How can a small helical protein grip a surface where greasy side chains lie beside polar and charged ones? Covering the greasy groups is generally favorable, but burying a charge without a partner is costly. This is the problem posed by a helical site on the flagellar FliJ protein of Pseudoprimorskyibacter insulae.

Target sequence: MKRKARLSQLMALQEKKTRAEIARRVNTAAQEHEKTEQTLTHVQALLREKANSPGQVMTAADLSAQHWLGTALAGQMTTLKNRSEESQKRFNDLKDQLNLQSQRERIVAEKALEAKRQARAHAQAMADEAMADRPRK

Starting binder, a 76-residue miniprotein: SAEELAREVRRLLEEAKRGPKTAEEYEELLDEIRRALRRAREGGDPDAAGQLKALLVIMELGFEEFKRRERRRRRR

Predicted starting complex, target first:
């Protein structure tokens, strides 16, 4: 009874620790996705800004530089779009894992509470039996 | 001056076009771009700041990709 209750309590603590580990990974994945989205938005804004620039007197070197920057930003935008899809998937997968682990934690915690109630009931029954065996005066 | 900063921006663009080959070259170029960007912001030069901001984003992302390629190469 005491050994079963202690083992169940240790299992519940482990499940709680596992849920906390997954929650930290969810938070990290959310931050990585948000950073990628912010960078993508920034690159898109830079591309929009260049497309809307008023005409200015430009040398051949200036035109070459502007073309290179635009082409490089477009390439990075494609890379960032792919990374955004990957980070969204990773975040969603970890969220699903957290939900499943939270359910598992609840079940194991309920089992640990029941084992503790059974251990208390057993200890009380043993105490009651000891009192019943005492000699009458 | 504005002309000095414009020449620095052009120099940095040419270095970026040539493409850094090592992590040290990437880090040096990024530091130069960051310093030039601070100068552009302090001097109130929005055209230079805009170009340097774009270049900084391009080169930071390029360095991330370079490091990813180095990790893949080591796994083989």
């Amino acid at each position: 009874m005491k050994r079963k209750a202690r083992l169940s309590q240790l299992m519940a603590l482990q499940e709680k620790k596992t849920r906390a580990e997954i929650a930290r990974r969810v938070n990290t994945a959310a931050q990585e996705h948000e950073k990628t989205e912010q960078t993508l938005t920034h690159v898109q804004a830079l591309l929009r800004e260049k497309a809307n620039s008023p005409g200015q007197v430009m040398t051949a070197a200036d035109l070459s530089a502007q073309h290179w920057l635009g082409t490089a930003l477009a390439g990075q935008m494609t890379t960032l779009k792919n990374r955004s899809e990957e980070s969204q998937k990773r975040f969603n997968d970890l969220k699903d894992q957290l939900n499943l682990q939270s359910q598992r934690e609840r079940i194991v915690a309920e089992k640990a509470l029941e084992a503790k109630r059974q251990a208390r009931a057993h200890a009380q029954a043993m105490a009651d039996e000891a009192m019943a065996d005492r000699p009458r005066k | 001056s504005a002309e000095e900063l414009a020449r620095e921006v052009r120099r940095l663009l040419e270095e970026a076009k040539r493409g850094p080959k090592t992590a040290e070259e990437y880090e040096e170029l990024l530091d130069e771009i960051r310093r030039a960007l601070r100068r552009a912001r302090e001097g109130g030069d929005p055209d230079a700041a805009g170009q340097l901001k774009a270049l900084l984003v391009i080169m930071e992302l390029g360095f991330e990709e370079f490091k990813r390629r180095e990790r893949r190469r080591r796994r083989r």

Nothing here is measured in an experiment: the structures and the binding effects are all computed predictions.

At the start, the binder's Leu13 in helix 1 and Leu55 and Ile58 in helix 3 rest against target Trp68 and Leu69. Farther along helix 3, Glu64 and Glu65 form salt bridges with target Arg83. Each mutant is made from the best design so far and compared with it.

## Mutant 1: Val57→Tyr

Does the Val57→Tyr mutant outperform the starting design at binding? No, it is predicted to underperform badly. Val57, in helix 3, only brushes target His42, Val43 and Leu46, yet with tyrosine the binder cannot be placed with confidence. The ring may need more room than this spot offers.

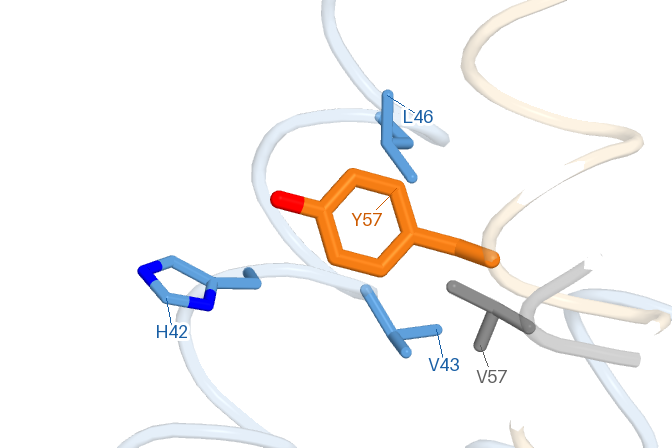
Val57→Tyr near target His42, Val43 and Leu46, with the old side chain gray, the new one orange and target residues blue. Dashes in these pictures mark polar contacts in a single prediction; the discussion ignores those that don't recur across predictions.

## Mutant 2: Gly62→Arg

What is the binding outcome of Gly62→Arg? A predicted improvement, and the change is carried forward. In helix 3, glycine grazes only target Gln76, whereas arginine also lightly reaches Trp68 and Ala72. The added reach may help, although such faint contacts explain little, and binder Glu64 loses its salt bridge to target Arg83.

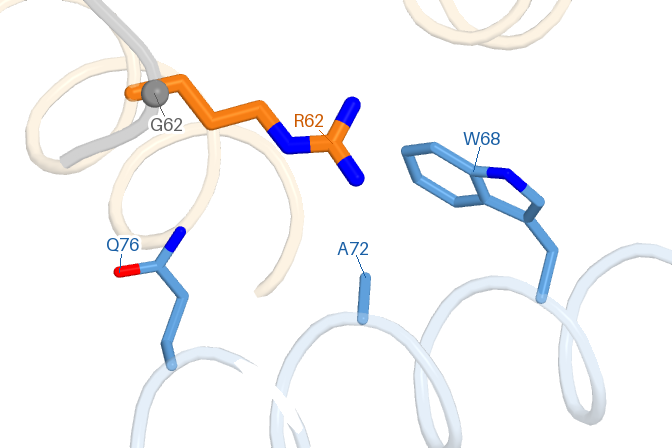
Gly62→Arg with target Trp68, Ala72 and Gln76.

## Mutant 3: Arg68→Ala

Is the Arg68→Ala mutant predicted to bind more strongly? No, it appears comparable, so arginine stays. Binder Arg68, in helix 3, lies against target Arg83, while alanine makes no lasting contact. Relief from repulsion between the positive charges may offset the lost packing, including that of binder Lys53 on target Leu46.

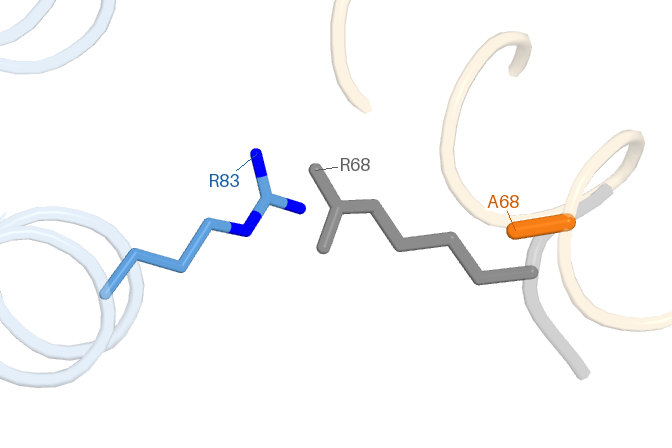
Arg68→Ala beside target Arg83.

## Mutant 4: Ile58→Trp

Does Ile58→Trp reduce binding? Yes, predicted binding falls sharply. Ile58, in helix 3, nestles among target Trp68, Leu69, Ala72 and Leu73. Tryptophan trades Leu69 for Gln76, and binder Gln51 and Leu55 lose contact with target Leu69 and Trp68, respectively. Both side chains are hydrophobic, so size and shape are the likely trouble.

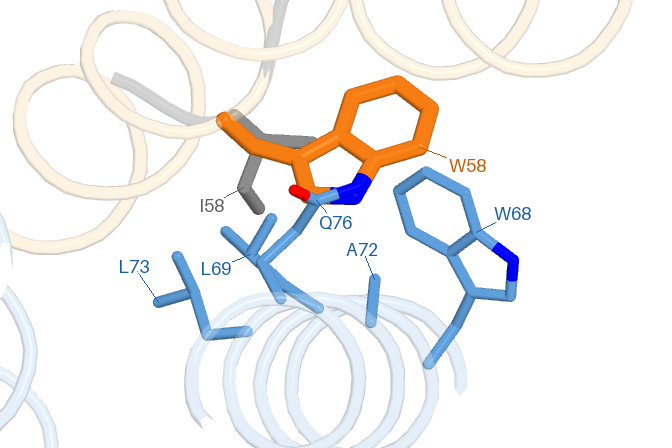
Ile58→Trp among target Trp68, Leu69, Ala72, Leu73 and Gln76.

## Mutant 5: Arg62→Met

Does Arg62→Met hurt or help binding? It hurts, in the model. Methionine keeps a light touch on target Gln76 but misses Trp68 and Ala72, and binder Ile58 slips off target Trp68. New contacts elsewhere do not compensate. Since arginine beats both glycine and methionine, its longer, charged side chain may be what matters.

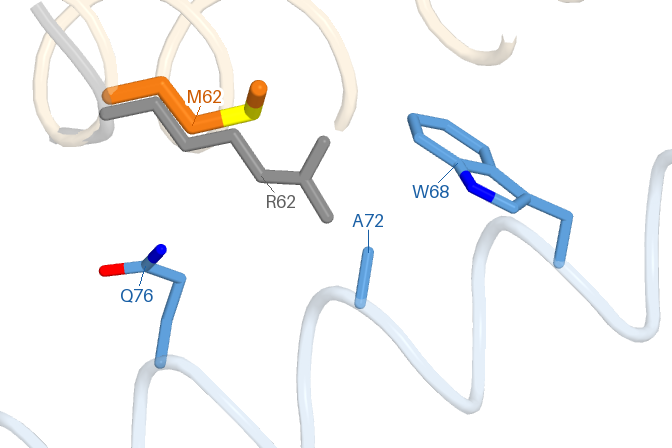
Arg62→Met with target Trp68, Ala72 and Gln76.

## Mutant 6: Lys17→Glu

If we introduce Lys17→Glu, does binding go down? Yes, it is predicted to drop. Either residue leans from helix 1 onto target Trp68. Binder Arg10 gains a salt bridge to target Asp62, while binder Lys53 leaves target Leu46. A negative charge plausibly suits the electron-rich tryptophan ring less well than lysine does.

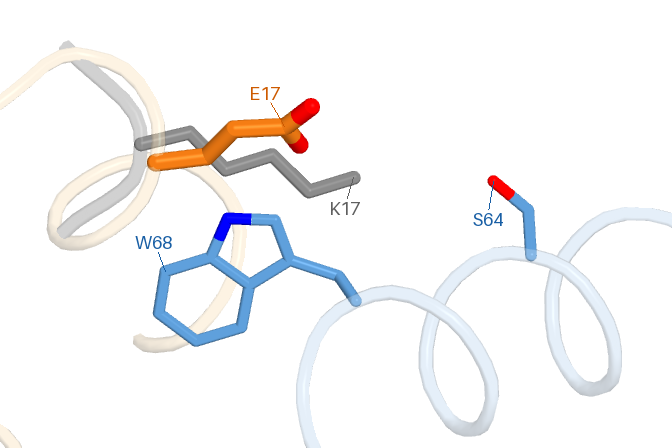
Lys17→Glu near target Ser64 and Trp68.

## Mutant 7: Asp31→Arg

Does the Asp31→Arg mutant outperform the best design so far? No, they are predicted to bind alike, and aspartate stays. Neither residue makes steady contact with the target from this spot in helix 2, which probably explains why reversing the charge matters little.

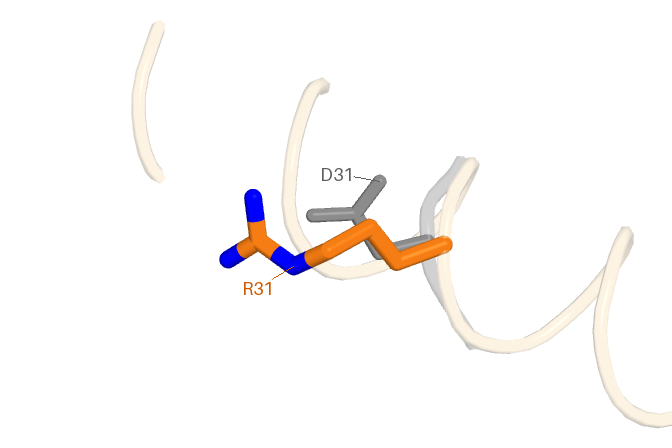
Asp31→Arg, with no target residue close enough to draw.

## Mutant 8: Leu61→Lys

What does Leu61→Lys do to binding? It brings a large predicted reduction. Leu61, in helix 3, sits against target Thr39, Gln76 and Leu80. Lysine keeps only Gln76 and brings its charge near target Arg83, while binder Ile58 loses target Trp68 and Leu69. Repulsion and lost hydrophobic packing probably act together.

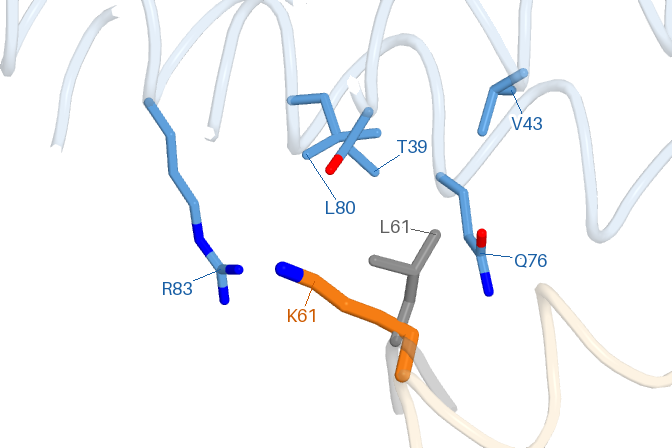
Leu61→Lys among target Thr39, Val43, Gln76, Leu80 and Arg83.

## Mutant 9: Arg75→Gly

Is the Arg75→Gly mutant predicted to bind more strongly? No, it looks comparable and is not kept. Position 75 lies at the far end of helix 3, where neither residue holds on to the target, so there seems to be little to lose.

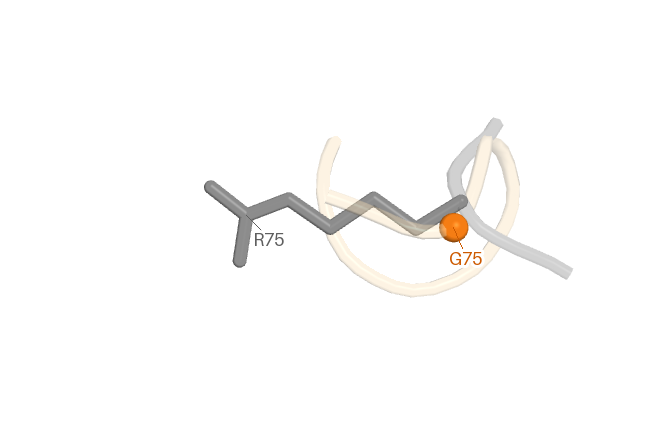
Arg75→Gly, with no target residue near enough to show.

## Mutant 10: Leu55→Lys

Does Leu55→Lys reduce binding? Yes, severely, according to the prediction. Leu55, in helix 3, presses against target Trp68 and Leu69, and with lysine no reliable bound arrangement emerges. The likely cost is placing a charge against nonpolar groups that cannot replace the water around it.

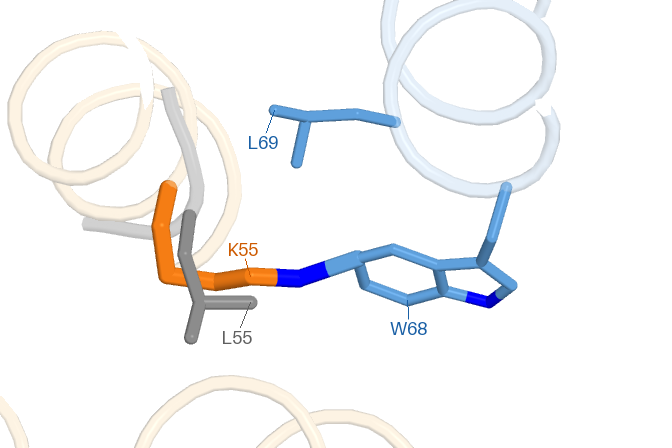
Leu55→Lys beside target Trp68 and Leu69.

## Mutant 11: Glu64→Lys

Does Glu64→Lys hurt or help binding? Neither, in the model, so glutamate remains. This helix 3 residue has lacked its salt bridge to target Arg83 since Gly62→Arg, and lysine finds no steady partner either. The reversal apparently has no interaction left to break.

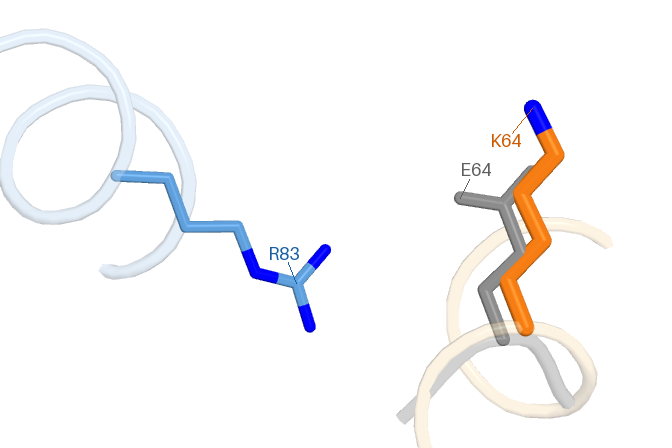
Glu64→Lys with target Arg83.

## Mutant 12: Lys17→Ala

If we introduce Lys17→Ala, does binding go down? Yes, computed binding drops. Alanine still meets target Trp68, but binder Leu55 and Ile58 both lose target Leu69. A new salt bridge from binder Arg10 to target Asp62 does not make up the difference. A longer side chain here may help seat the neighboring hydrophobic residues.

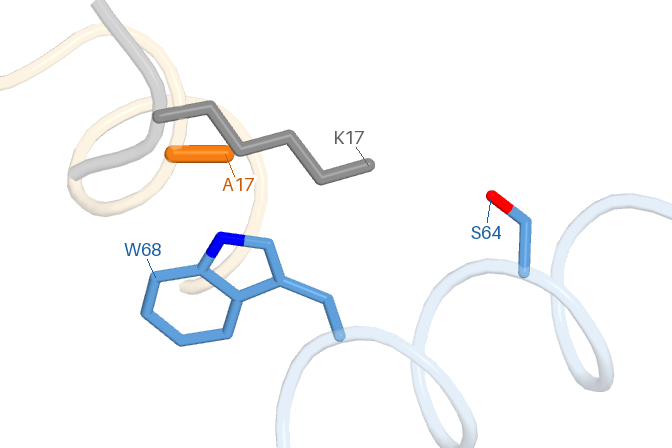
Lys17→Ala near target Ser64 and Trp68.

## Mutant 13: Ala54→Tyr

Does the Ala54→Tyr mutant outperform the best design so far? Yes, it is predicted to bind better, and Tyr54 is carried forward with Arg62. Alanine, in helix 3, merely skims target Leu46, Leu69 and Leu73. Tyrosine packs against target Leu46, Lys50 and Leu73, and hydrogen-bonds to Glu49 and the backbone of Lys50. Its ring appears to fill spare room while its hydroxyl reaches polar partners.

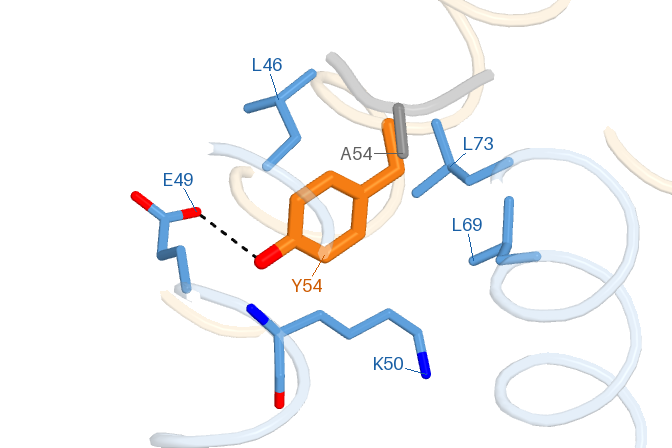
Ala54→Tyr among target Leu46, Glu49, Lys50, Leu69 and Leu73.

## Mutant 14: Ala16→Leu

What is the binding outcome of Ala16→Leu? A predicted reduction. In helix 1, leucine turns a glancing touch on target Trp68 into full packing. However, binder Leu55 and Ile58 lose that ring, and binder Leu61 loses target Thr39. The local gain seems to come at the expense of helix 3.

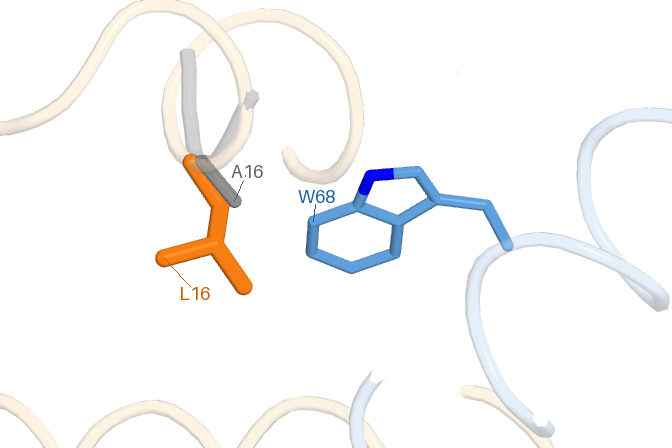
Ala16→Leu beside target Trp68.

## Mutant 15: Lys17→Trp

Is the Lys17→Trp mutant predicted to bind more strongly? No, it appears comparable, and lysine stays. Both residues rest on target Trp68, so a positive charge is apparently optional. Taken with glutamate and alanine, this suggests a preference for a sizable side chain without negative charge.

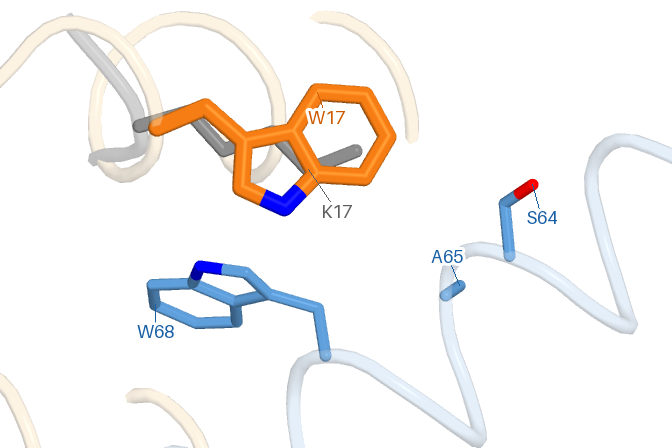
Lys17→Trp near target Ser64, Ala65 and Trp68.

## Mutant 16: Leu55→Lys

With Tyr54 now in the binder, does Leu55→Lys reduce binding? Yes, the predicted loss is again large. Leucine's packing on target Trp68 and Leu69 gives way to a complex that cannot be modelled confidently. The tyrosine next door does not seem to make a charge tolerable here.

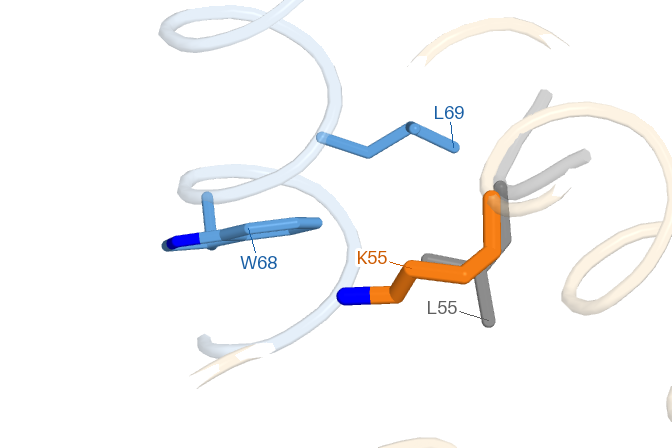
Leu55→Lys with target Trp68 and Leu69.

## Mutant 17: Tyr54→Trp

Does Tyr54→Trp hurt or help binding? It is predicted to hurt. Tryptophan keeps the packing on target Leu46, Lys50 and Leu73 and adds Leu69, but the hydrogen bonds to Glu49 and the Lys50 backbone vanish. Tyrosine's advantage therefore probably owes something to its hydroxyl.

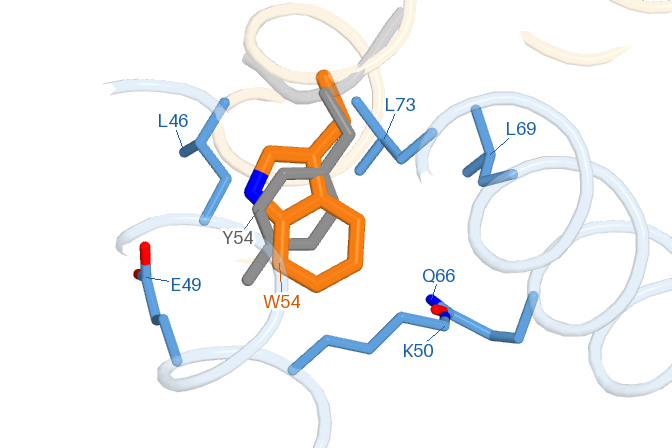
Tyr54→Trp among target Leu46, Glu49, Lys50, Leu69 and Leu73.

## Mutant 18: Leu13→Met

If we introduce Leu13→Met, does binding go down? No, it is expected to hold steady, and leucine is retained. From helix 1, methionine preserves the contacts with target Trp68 and Leu69 and adds Ala65, while binder Arg62 loses its packing on target Trp68. Either hydrophobic side chain seems to fit.

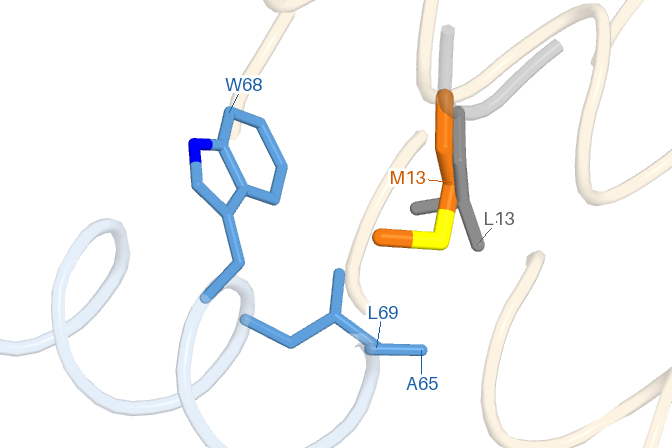
Leu13→Met near target Ala65, Trp68 and Leu69.

## Mutant 19: Glu65→Arg

Does the Glu65→Arg mutant outperform the best design so far? No, their predicted binding is alike, so glutamate stays. Both residues hydrogen-bond from helix 3 to target Gln76. Arginine also approaches the positive target Arg83 at no apparent cost, perhaps because water screens the charges.

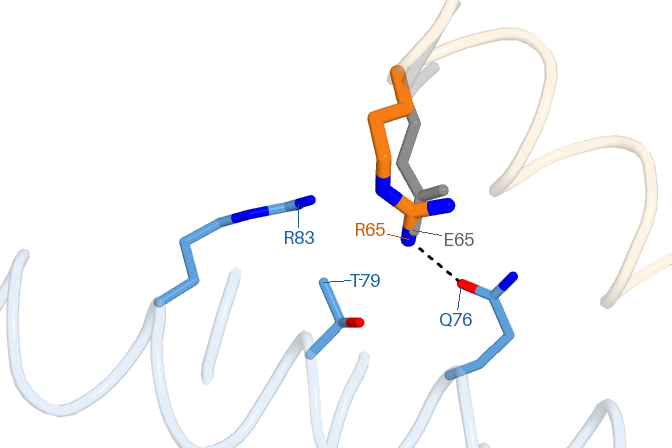
Glu65→Arg with target Gln76, Thr79 and Arg83.

## What the target wants

The best design overall carries Gly62→Arg and Ala54→Tyr. It is predicted to bind far better than the start, with a confidently modelled interface.

Final sequence: SAEELAREVRRLLEEAKRGPKTAEEYEELLDEIRRALRRAREGGDPDAAGQLKYLLVIMELRFEEFKRRERRRRRR

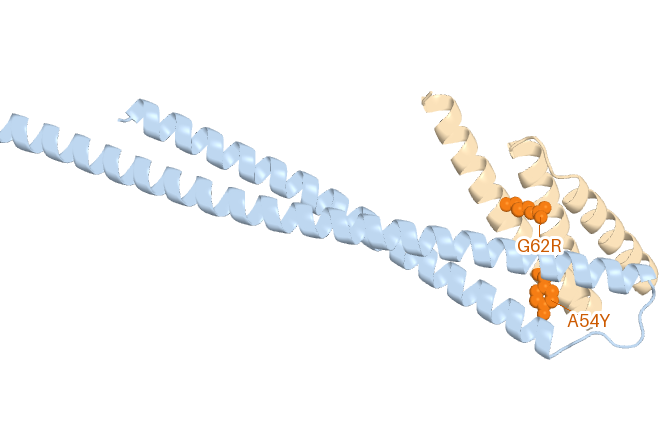
The final complex, with the target pale blue, the binder pale orange and the side chains that differ from the start as orange spheres.

The predictions favor a hydrophobic core of moderate-sized side chains: binder Leu13 (or methionine), Leu55 and Ile58 around target Trp68 and Leu69, binder Val57 against target Leu46, and binder Leu61 against target Thr39 and Gln76. At binder position 54 they favor tyrosine, which combines packing with hydrogen bonds to target Glu49 and the Lys50 backbone. Beside target Trp68, they favor arginine at binder position 62 and lysine or tryptophan at 17.

They argue against lysine at binder positions 55 and 61, against the added bulk tried at 16, 57 and 58, and against glutamate or alanine at 17. The changes tried at 31, 64, 65, 68 and 75 make little predicted difference. Above all, the predictions favor new contacts that leave the existing hydrophobic packing intact.